Designing a minibinder for a GntR family regulator

The target is a GntR family transcriptional regulator from Chloroflexota.

Target sequence: MVMSDPTLQEKSLTKLEQAARVLRQAILQGDLRPGQKLKQQELAESLGMSATPVREVLRILEAEGLLVHIPHKGVFVAEVSPEDTEEIAPIRVALESLAVKLSVPRLSEDDIANLERLAQRIEQAWQKMDLANVRRYNYHFHATIYRASGSEILCGLIERLWPRFATDLLWMIPGRAERSIEQHRAILEAIKRRDATGAADLMADHITTAGKSIADFMRQQSASVAADLTSMFEEEAIV

Starting binder: MEIDVGGMTLADMAYQALKKYKKGKEEAKEYFKQIIKFLRENEISKPYIFRNIILFLEANGVDPKEVLDVLRKAL

This is the structural model for those sequences.
Amino acid sequence: MVMSDPTLQEKSLTKLEQAARVLRQAILQGDLRPGQKLKQQELAESLGMSATPVREVLRILEAEGLLVHIPHKGVFVAEVSPEDTEEIAPIRVALESLAVKLSVPRLSEDDIANLERLAQRIEQAWQKMDLANVRRYNYHFHATIYRASGSEILCGLIERLWPRFATDLLWMIPGRAERSIEQHRAILEAIKRRDATGAADLMADHITTAGKSIADFMRQQSASVAADLTSMFEEEAIV
Amino acid sequence: MEIDVGGMTLADMAYQALKKYKKGKEEAKEYFKQIIKFLRENEISKPYIFRNIILFLEANGVDPKEVLDVLRKAL
């Protein structure tokens, strides 16, 4: 069995695992957006791989819930809905609150300095309307915390849910980015005091209010506008 | 035709759409055409994207019925 050959297995799995990690991070930090089609040829060129290992990477990420295969259409980054966000928000609260509690005593002084820098970079990127970096730094702020939890299982569960939460909408909702920046500061101050329970409660509130804001935003559209929009794209599809 | 779909995320598209609307409905229409063409060529579902762009424009003072008219003309 090929599995018993550590050199071949190690080389093959290491290269595949590295490619999967690159794509996973691109999805998690928002460089590949929800609903985006992934074209195997373009990925092969970008990753420096032939088509066969690229298909395997896509299959791995599909099994993790990050990608969706739509028959006859291709492979897409998992798309979000308001229903997903409402369901996922309380689950994220439970998981990330636990992650904060576990991570606070484990975060090094270097980790805390990094969190402080990330919080400032989010604010600076927002002031410049640099939305790509707002997304990246926001993800890394959360990831620095939950990865310090010491639990690979917990990290995996959080990451499975991350792209299905409609985070990009937060930057579109009036006042919400500014509130998130304030909340990051409060969480960071609790972390600096090593107040694990306080930081966890603040993270729970942060995620809860974010999910409510997203759901409220998505529900504001009038019935007549929604009907016209739906009809418009049904007619466009026929033509 | 010059195409600029920005950073490819919903928020980037929404802010660019608002920027185009501040210049005029014709610029917004041309941007919507570019988004529609990209999504059509890649067989990407459009309702999530345009639903939220319209909500965003409404939150920034643009009449959503006007946006629908512009979008309809961009199709």

All structures and effects described here come from a computer model, so they are plausible predictions that no experiment has checked.

What do the binder replacements M13L and F56L do to the starting design? They are predicted to weaken binding greatly. In the first helix, M13 only grazes the target's R33, while F56 in the third helix rests on the target's M172. The variant has no reliable placement on the target. Losing the aromatic ring may matter, but the two effects cannot be separated.

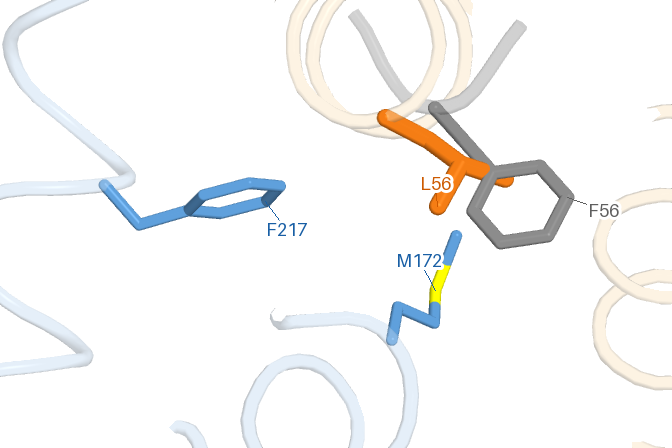
F56L near the target's M172 and F217, with the old side chain gray, the new one orange and target residues blue. The close-ups each come from a single predicted structure, whose polar contacts are dashed; some don't hold up in repeat predictions, and the text doesn't count them.

How do the loop replacements E43D and L75E fare? Predicted binding is essentially unchanged, and the starting design remains the running best. E43 hardly reaches the target, whereas D43 makes a backbone hydrogen bond with the target's K37 and a salt bridge with its K39. E75 keeps leucine's contacts with the target's M232 and F233. A charge beside these nonpolar residues might offset the new bonds.

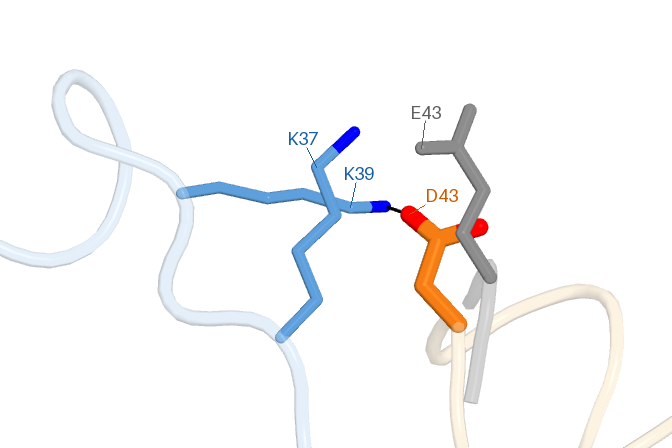
E43D with the target's K37 and K39, the old binder overlaid on the new pose.

What happens with A14M and R40Y? The pair scores far below the running best, with no dependable bound pose. A14, in the first helix, lies against the target's M172, where methionine may be too bulky. R40, in the second helix, has no lasting target contact to help explain the result.

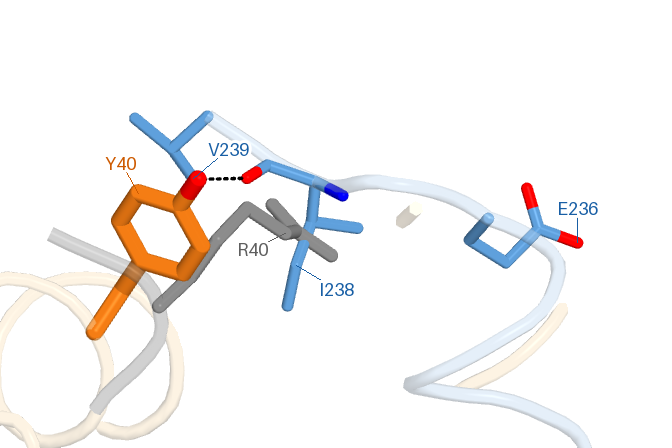
R40Y with the target's E236, I238 and V239.

What is the effect of L39K, F50M and F56Y together? The variant is predicted to bind much worse, and the model cannot place it with confidence. F50 and F56, both in the third helix, originally meet the target's F233 and M172. One loses its ring and the other gains a hydroxyl. L39 makes no regular target contact, though a charge there could disturb the binder's own fold.

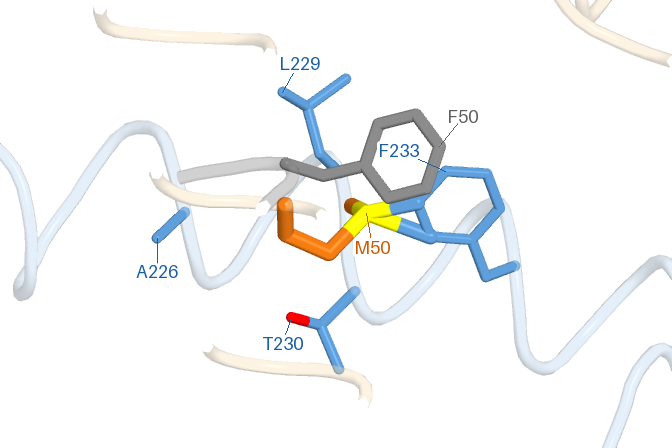
F50M with the target's A226, L229, T230 and F233.

Where do Y48N, F50Q and L75M leave the design? They leave it scoring far below the running best, without a trustworthy pose. Y48 had leaned on the target's V80, F50 on its F233, and L75 on its M232 and F233. Exchanging aromatic rings for polar amides plausibly suits these hydrophobic partners poorly.

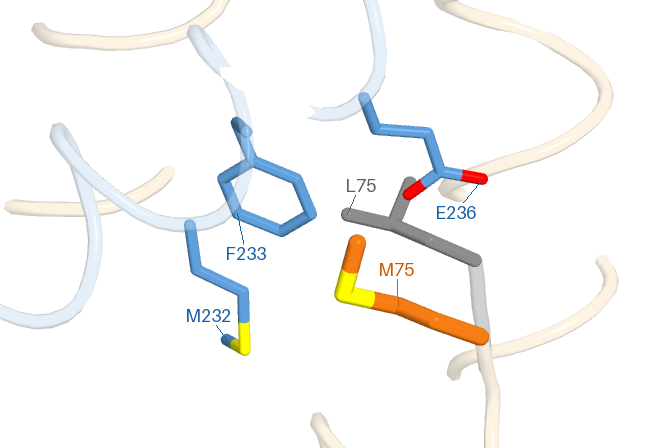
L75M with the target's M232, F233 and E236.

How does the binder respond to T9I, I49M and L55I? Predicted binding weakens sharply, and no convincing complex emerges. Isoleucine cannot reproduce the hydrogen bond from the loop residue T9 to the target's R135. It also changes the shape of L55, which nestles against the target's F217, M218, Q220 and Q221. I49 has no persistent contact, and any of the three could contribute.

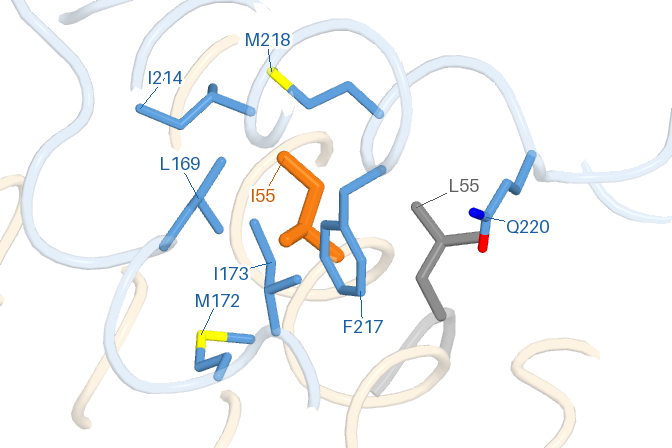
L55I near the target's F217, M218 and Q220, the variant overlaid on the earlier pose.

What about T9I combined with F50I and R72L? This set also scores far below the running best and has no settled pose. It removes the hydroxyl that bonds to the target's R135, the ring that meets its F233, and the long fourth-helix side chain lying on its M232. T9I appears in both this trial and the previous one, but never alone, so its role is uncertain.

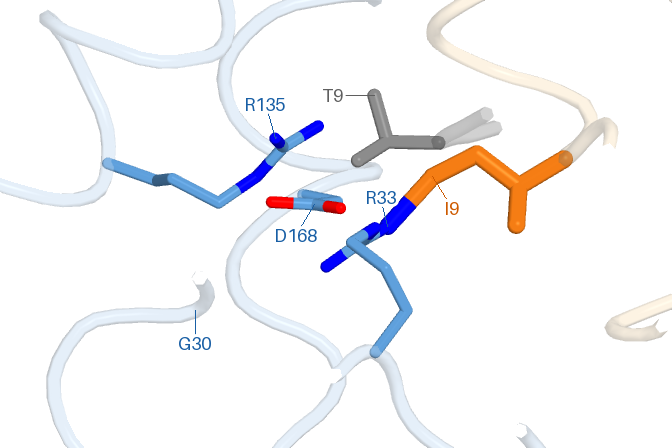
T9I with the target's G30, R33, R135 and D168.

What follows from P47I and N52L in the third helix? They are predicted to strengthen binding, and the variant becomes the running best. P47 only brushes the target's L229 and F233. I47 packs against both, reaches the target's T230 and E236, and hydrogen bonds to E236 through its backbone. L52 keeps asparagine's contact with the target's L169 and adds its M218. Both replacements probably help cover nonpolar surface, though their shares are unknown.

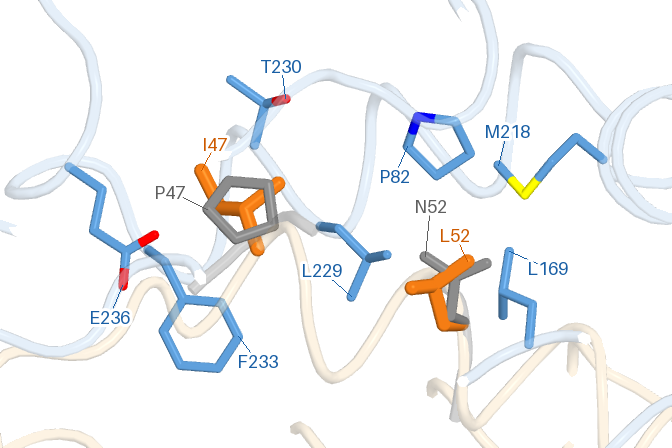
P47I and N52L with the target's L169, M218, L229, T230, F233 and E236.

What do V5T, S45D and L52I do on this background? The variant scores about level with the running best and is not kept. T5 touches the target's D31, where valine only skimmed its R33 and Q36. D45 loses serine's hydrogen bond to the target's E236. I52 retains the target's L169 and M218 and also reaches its M172. Gains and losses may cancel.

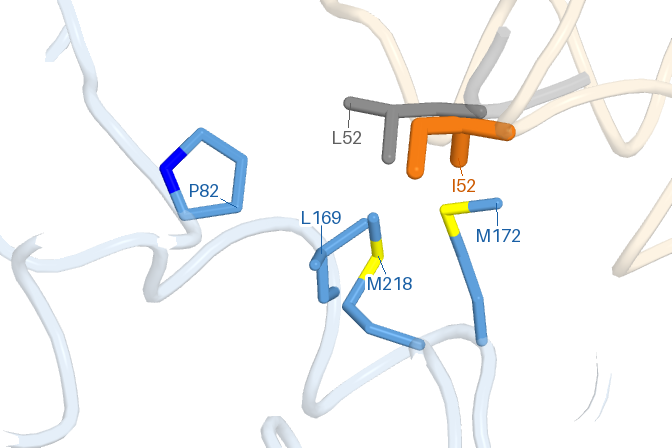
L52I with the target's P82, L169, M172 and M218.

How do S45R and N60Y compare with the running best? They score far above it and are carried forward. The loop residue S45 had offered a hydrogen bond to the target's E236. R45 stretches across the target's G35, I70, F76 and E236, forms a salt bridge with its E79, and hydrogen bonds to the backbones of G35 and E236. Arginine's long stem and charged tip seem well matched to this mixed surface.

In the third helix, Y60 rests on the target's P174, where asparagine had no stable contact. The binder's E43 also gains bonds to the target's K37 and K39, while L10 and A11 lose backbone bonds to the target's D168. The credit belongs to the two replacements jointly.

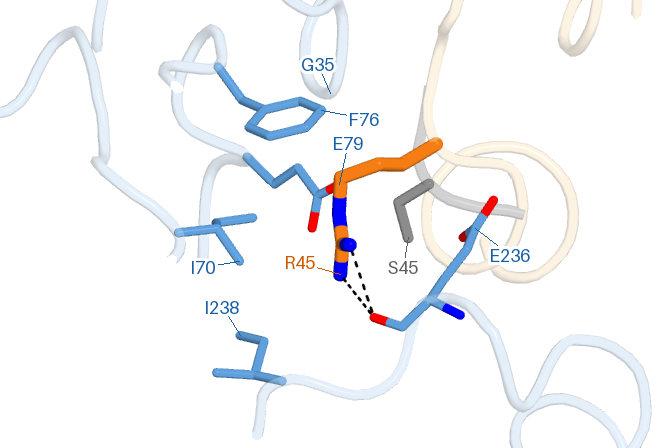
S45R with the target's G35, I70, F76, E79 and E236.

What comes of D12E and L55N? Together they are predicted to weaken binding considerably. E12, in the first helix, touches the target's L131 just as aspartate does. N55 gives up leucine's packing against the target's M218 and Q221 but hydrogen bonds with its F217, Q220 and Q221. The binder's R45 also stops packing against the target's E236. These changes do not clearly explain so large a drop.

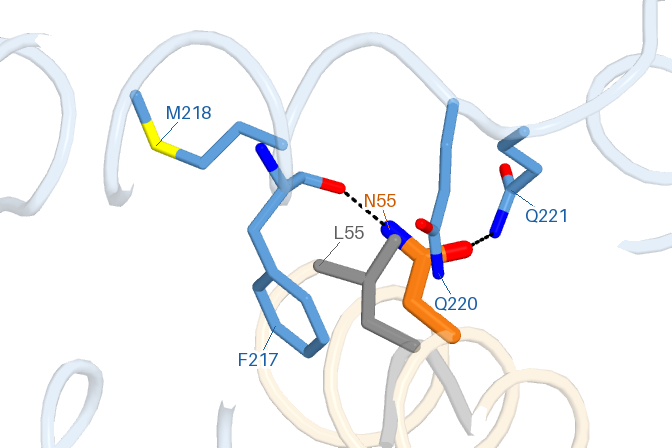
L55N with the target's F217, M218, Q220 and Q221.

How does the design take F56H and L75V? It is predicted to bind much worse, and it shifts on the target. H56 still meets the target's M172, but with a smaller, more polar ring. The shorter V75 keeps the target's F233 and loses its M232. The binder's E43 also loses its bonds to the target's K37 and K39, which suggests that the disturbance spreads across the interface.

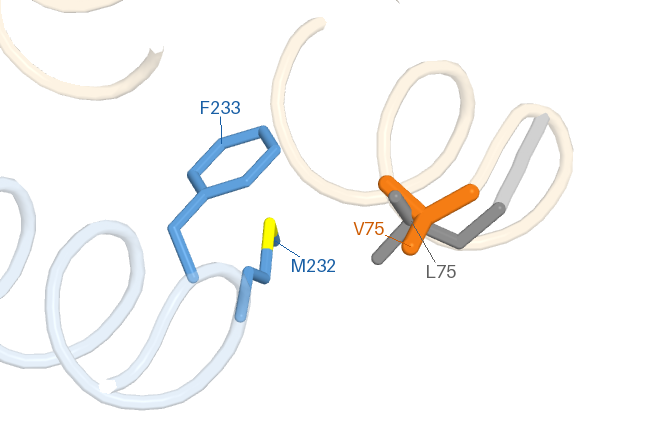
L75V with the target's M232 and F233, the old binder overlaid on the new pose.

And F56H paired with I49Y? The variant scores far below the running best, with no credible pose. I49, in the third helix, had only slight contact with the target's P34, while F56 lay on its M172. Leucine, tyrosine and histidine at position 56 all accompany large losses. That suggests a preference for phenylalanine, although none is tested alone.

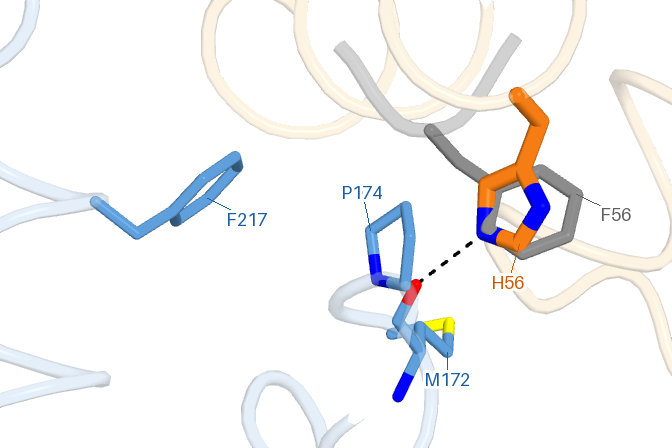
F56H with the target's M172, P174 and F217.

What do L10Q and A11G do in the first helix? Predicted binding becomes much weaker. L10 and A11 both sit against the target's M172, and A11 also meets its L131, whereas glutamine and glycine make only glancing contacts. The binder's Y15 loses its packing on the target's L131 and its hydrogen bond to the backbone of the target's W171. Less nonpolar contact, and glycine's tendency to loosen helices, are likely causes.

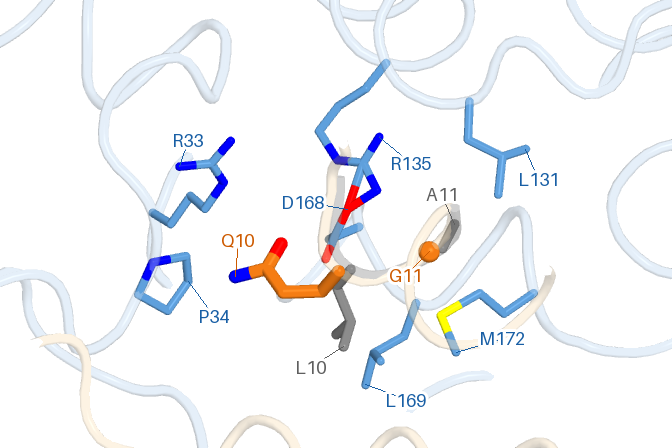
L10Q and A11G with the target's R33, P34, L131, D168 and M172.

What results from L10Y and F50T? This pair scores far below the running best. Y10 leaves the target's M172 for its R33 and P34, hydrogen bonding to the backbone of P34. T50 still touches the target's F233, but the binder's L71 no longer does, and Y15 again loses its hold on the target's L131 and W171. Leucine at position 10 may help seat the first helix, since both substitutes coincide with that loss.

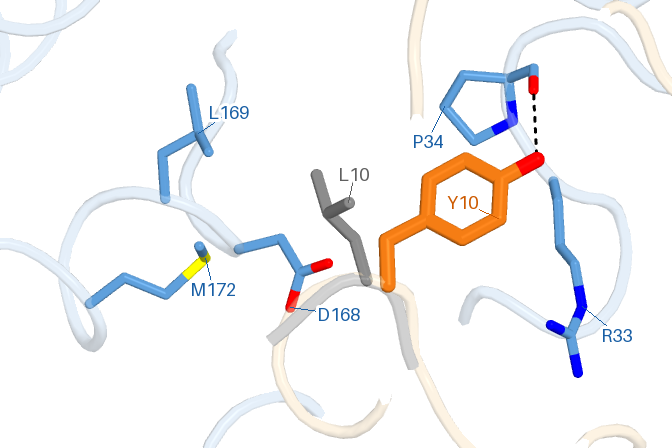
L10Y with the target's R33, P34, D168, L169 and M172.

What happens when I49Y, R51K and L55N enter the third helix together? The variant is predicted to bind better and takes over as the running best. Y49 hydrogen bonds to the backbone of the target's P34, which isoleucine scarcely reached. K51 trades arginine's packing on the target's Q221 for a backbone hydrogen bond to it and contact with the target's L229. N55 again bonds with the target's F217, Q220 and Q221, and now keeps leucine's packing on Q221.

I49Y and L55N each appeared earlier in much weaker variants, so their value seems to depend on the accompanying replacements. Lysine may leave N55 more room beside the target's Q221, but no trial isolates that effect.

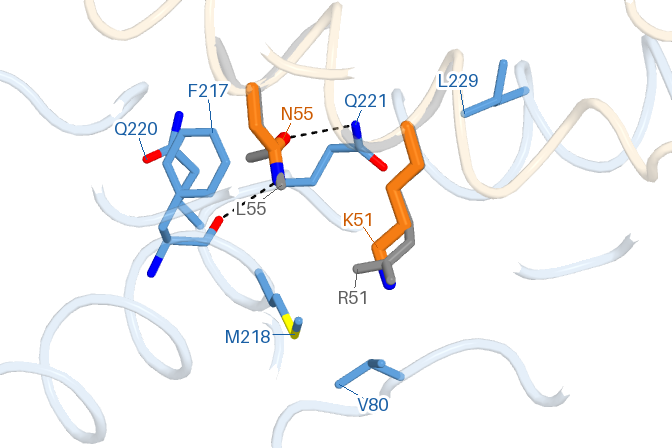
L55N and R51K with the target's F217, M218, Q220, Q221 and L229.

How do I44L, R45A and Y49W fare? They are predicted to weaken binding severely. L44 loses isoleucine's contacts with the target's R33 and Q36. A45 gives up arginine's broad packing and its salt bridge to the target's E79. W49 lacks tyrosine's hydroxyl and loses the bond to the target's P34. The binder's G6, M8 and F38 also release the target's R33, so this whole edge of the interface appears to loosen.

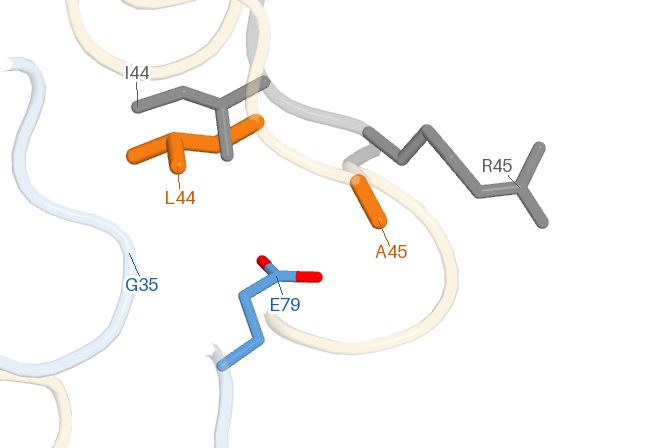
R45A and I44L with the target's G35 and E79, the old binder overlaid on the new pose.

What do D12E and Q16E change in the first helix? Predicted binding stays about the same, and neither is kept. D12 only grazes the target's M129 and L131. The longer E12 packs on L131 and bonds to its backbone, but approaches the target's negatively charged D130, which may cancel the gain. Position 16 makes no lasting contact with either side chain.

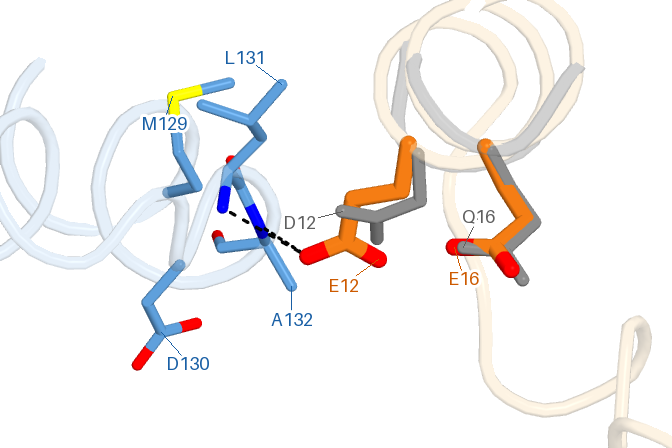
D12E and Q16E with the target's M129, D130, L131 and A132.

The best design overall carries S45R, P47I, I49Y, R51K, N52L, L55N and N60Y. It is predicted to bind much better than the starting design, with a confidently modelled interface.

Final binder: MEIDVGGMTLADMAYQALKKYKKGKEEAKEYFKQIIKFLRENEIRKIYYFKLIINFLEAYGVDPKEVLDVLRKAL

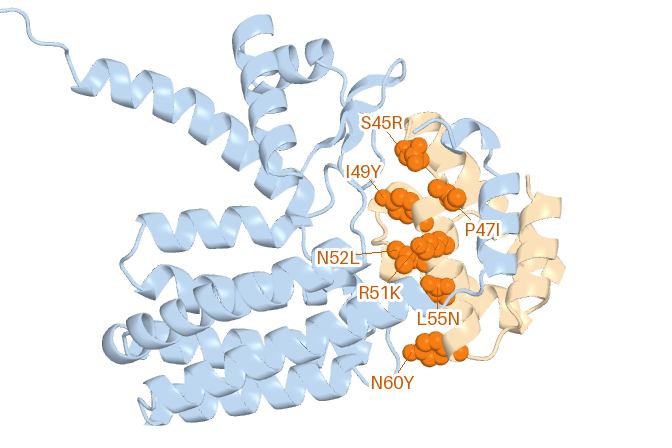
The final complex, with the target pale blue, the binder pale orange and the side chains that differ from the start as orange spheres.

For this target, the predictions favor nonpolar side chains over two patches. Around the target's L131, L169 and M172, the binder uses L10, A11, Y15, L52 and F56, with Y60 on the target's P174 nearby. Along the target's V225, L229, M232 and F233, it uses I47, F50, I54, L68, L71 and L75.

Beside these patches, the predictions favor polar groups with specific partners. These are a long, positive side chain at binder position 45 for the target's E79, an acidic one at 43 for its K39, and tyrosine at 49 for the backbone of its P34. Asparagine at 55 suits the target's F217, Q220 and Q221 when accompanied by Y49 and K51.

The predictions argue against replacing the binder's F50 or F56, disturbing L10 and A11, or stripping the contacts made by I44, R45 and Y49. Extra hydrogen bonds alone do not ensure a better predicted binder, and because every trial combines replacements, each preference for a single position remains an inference.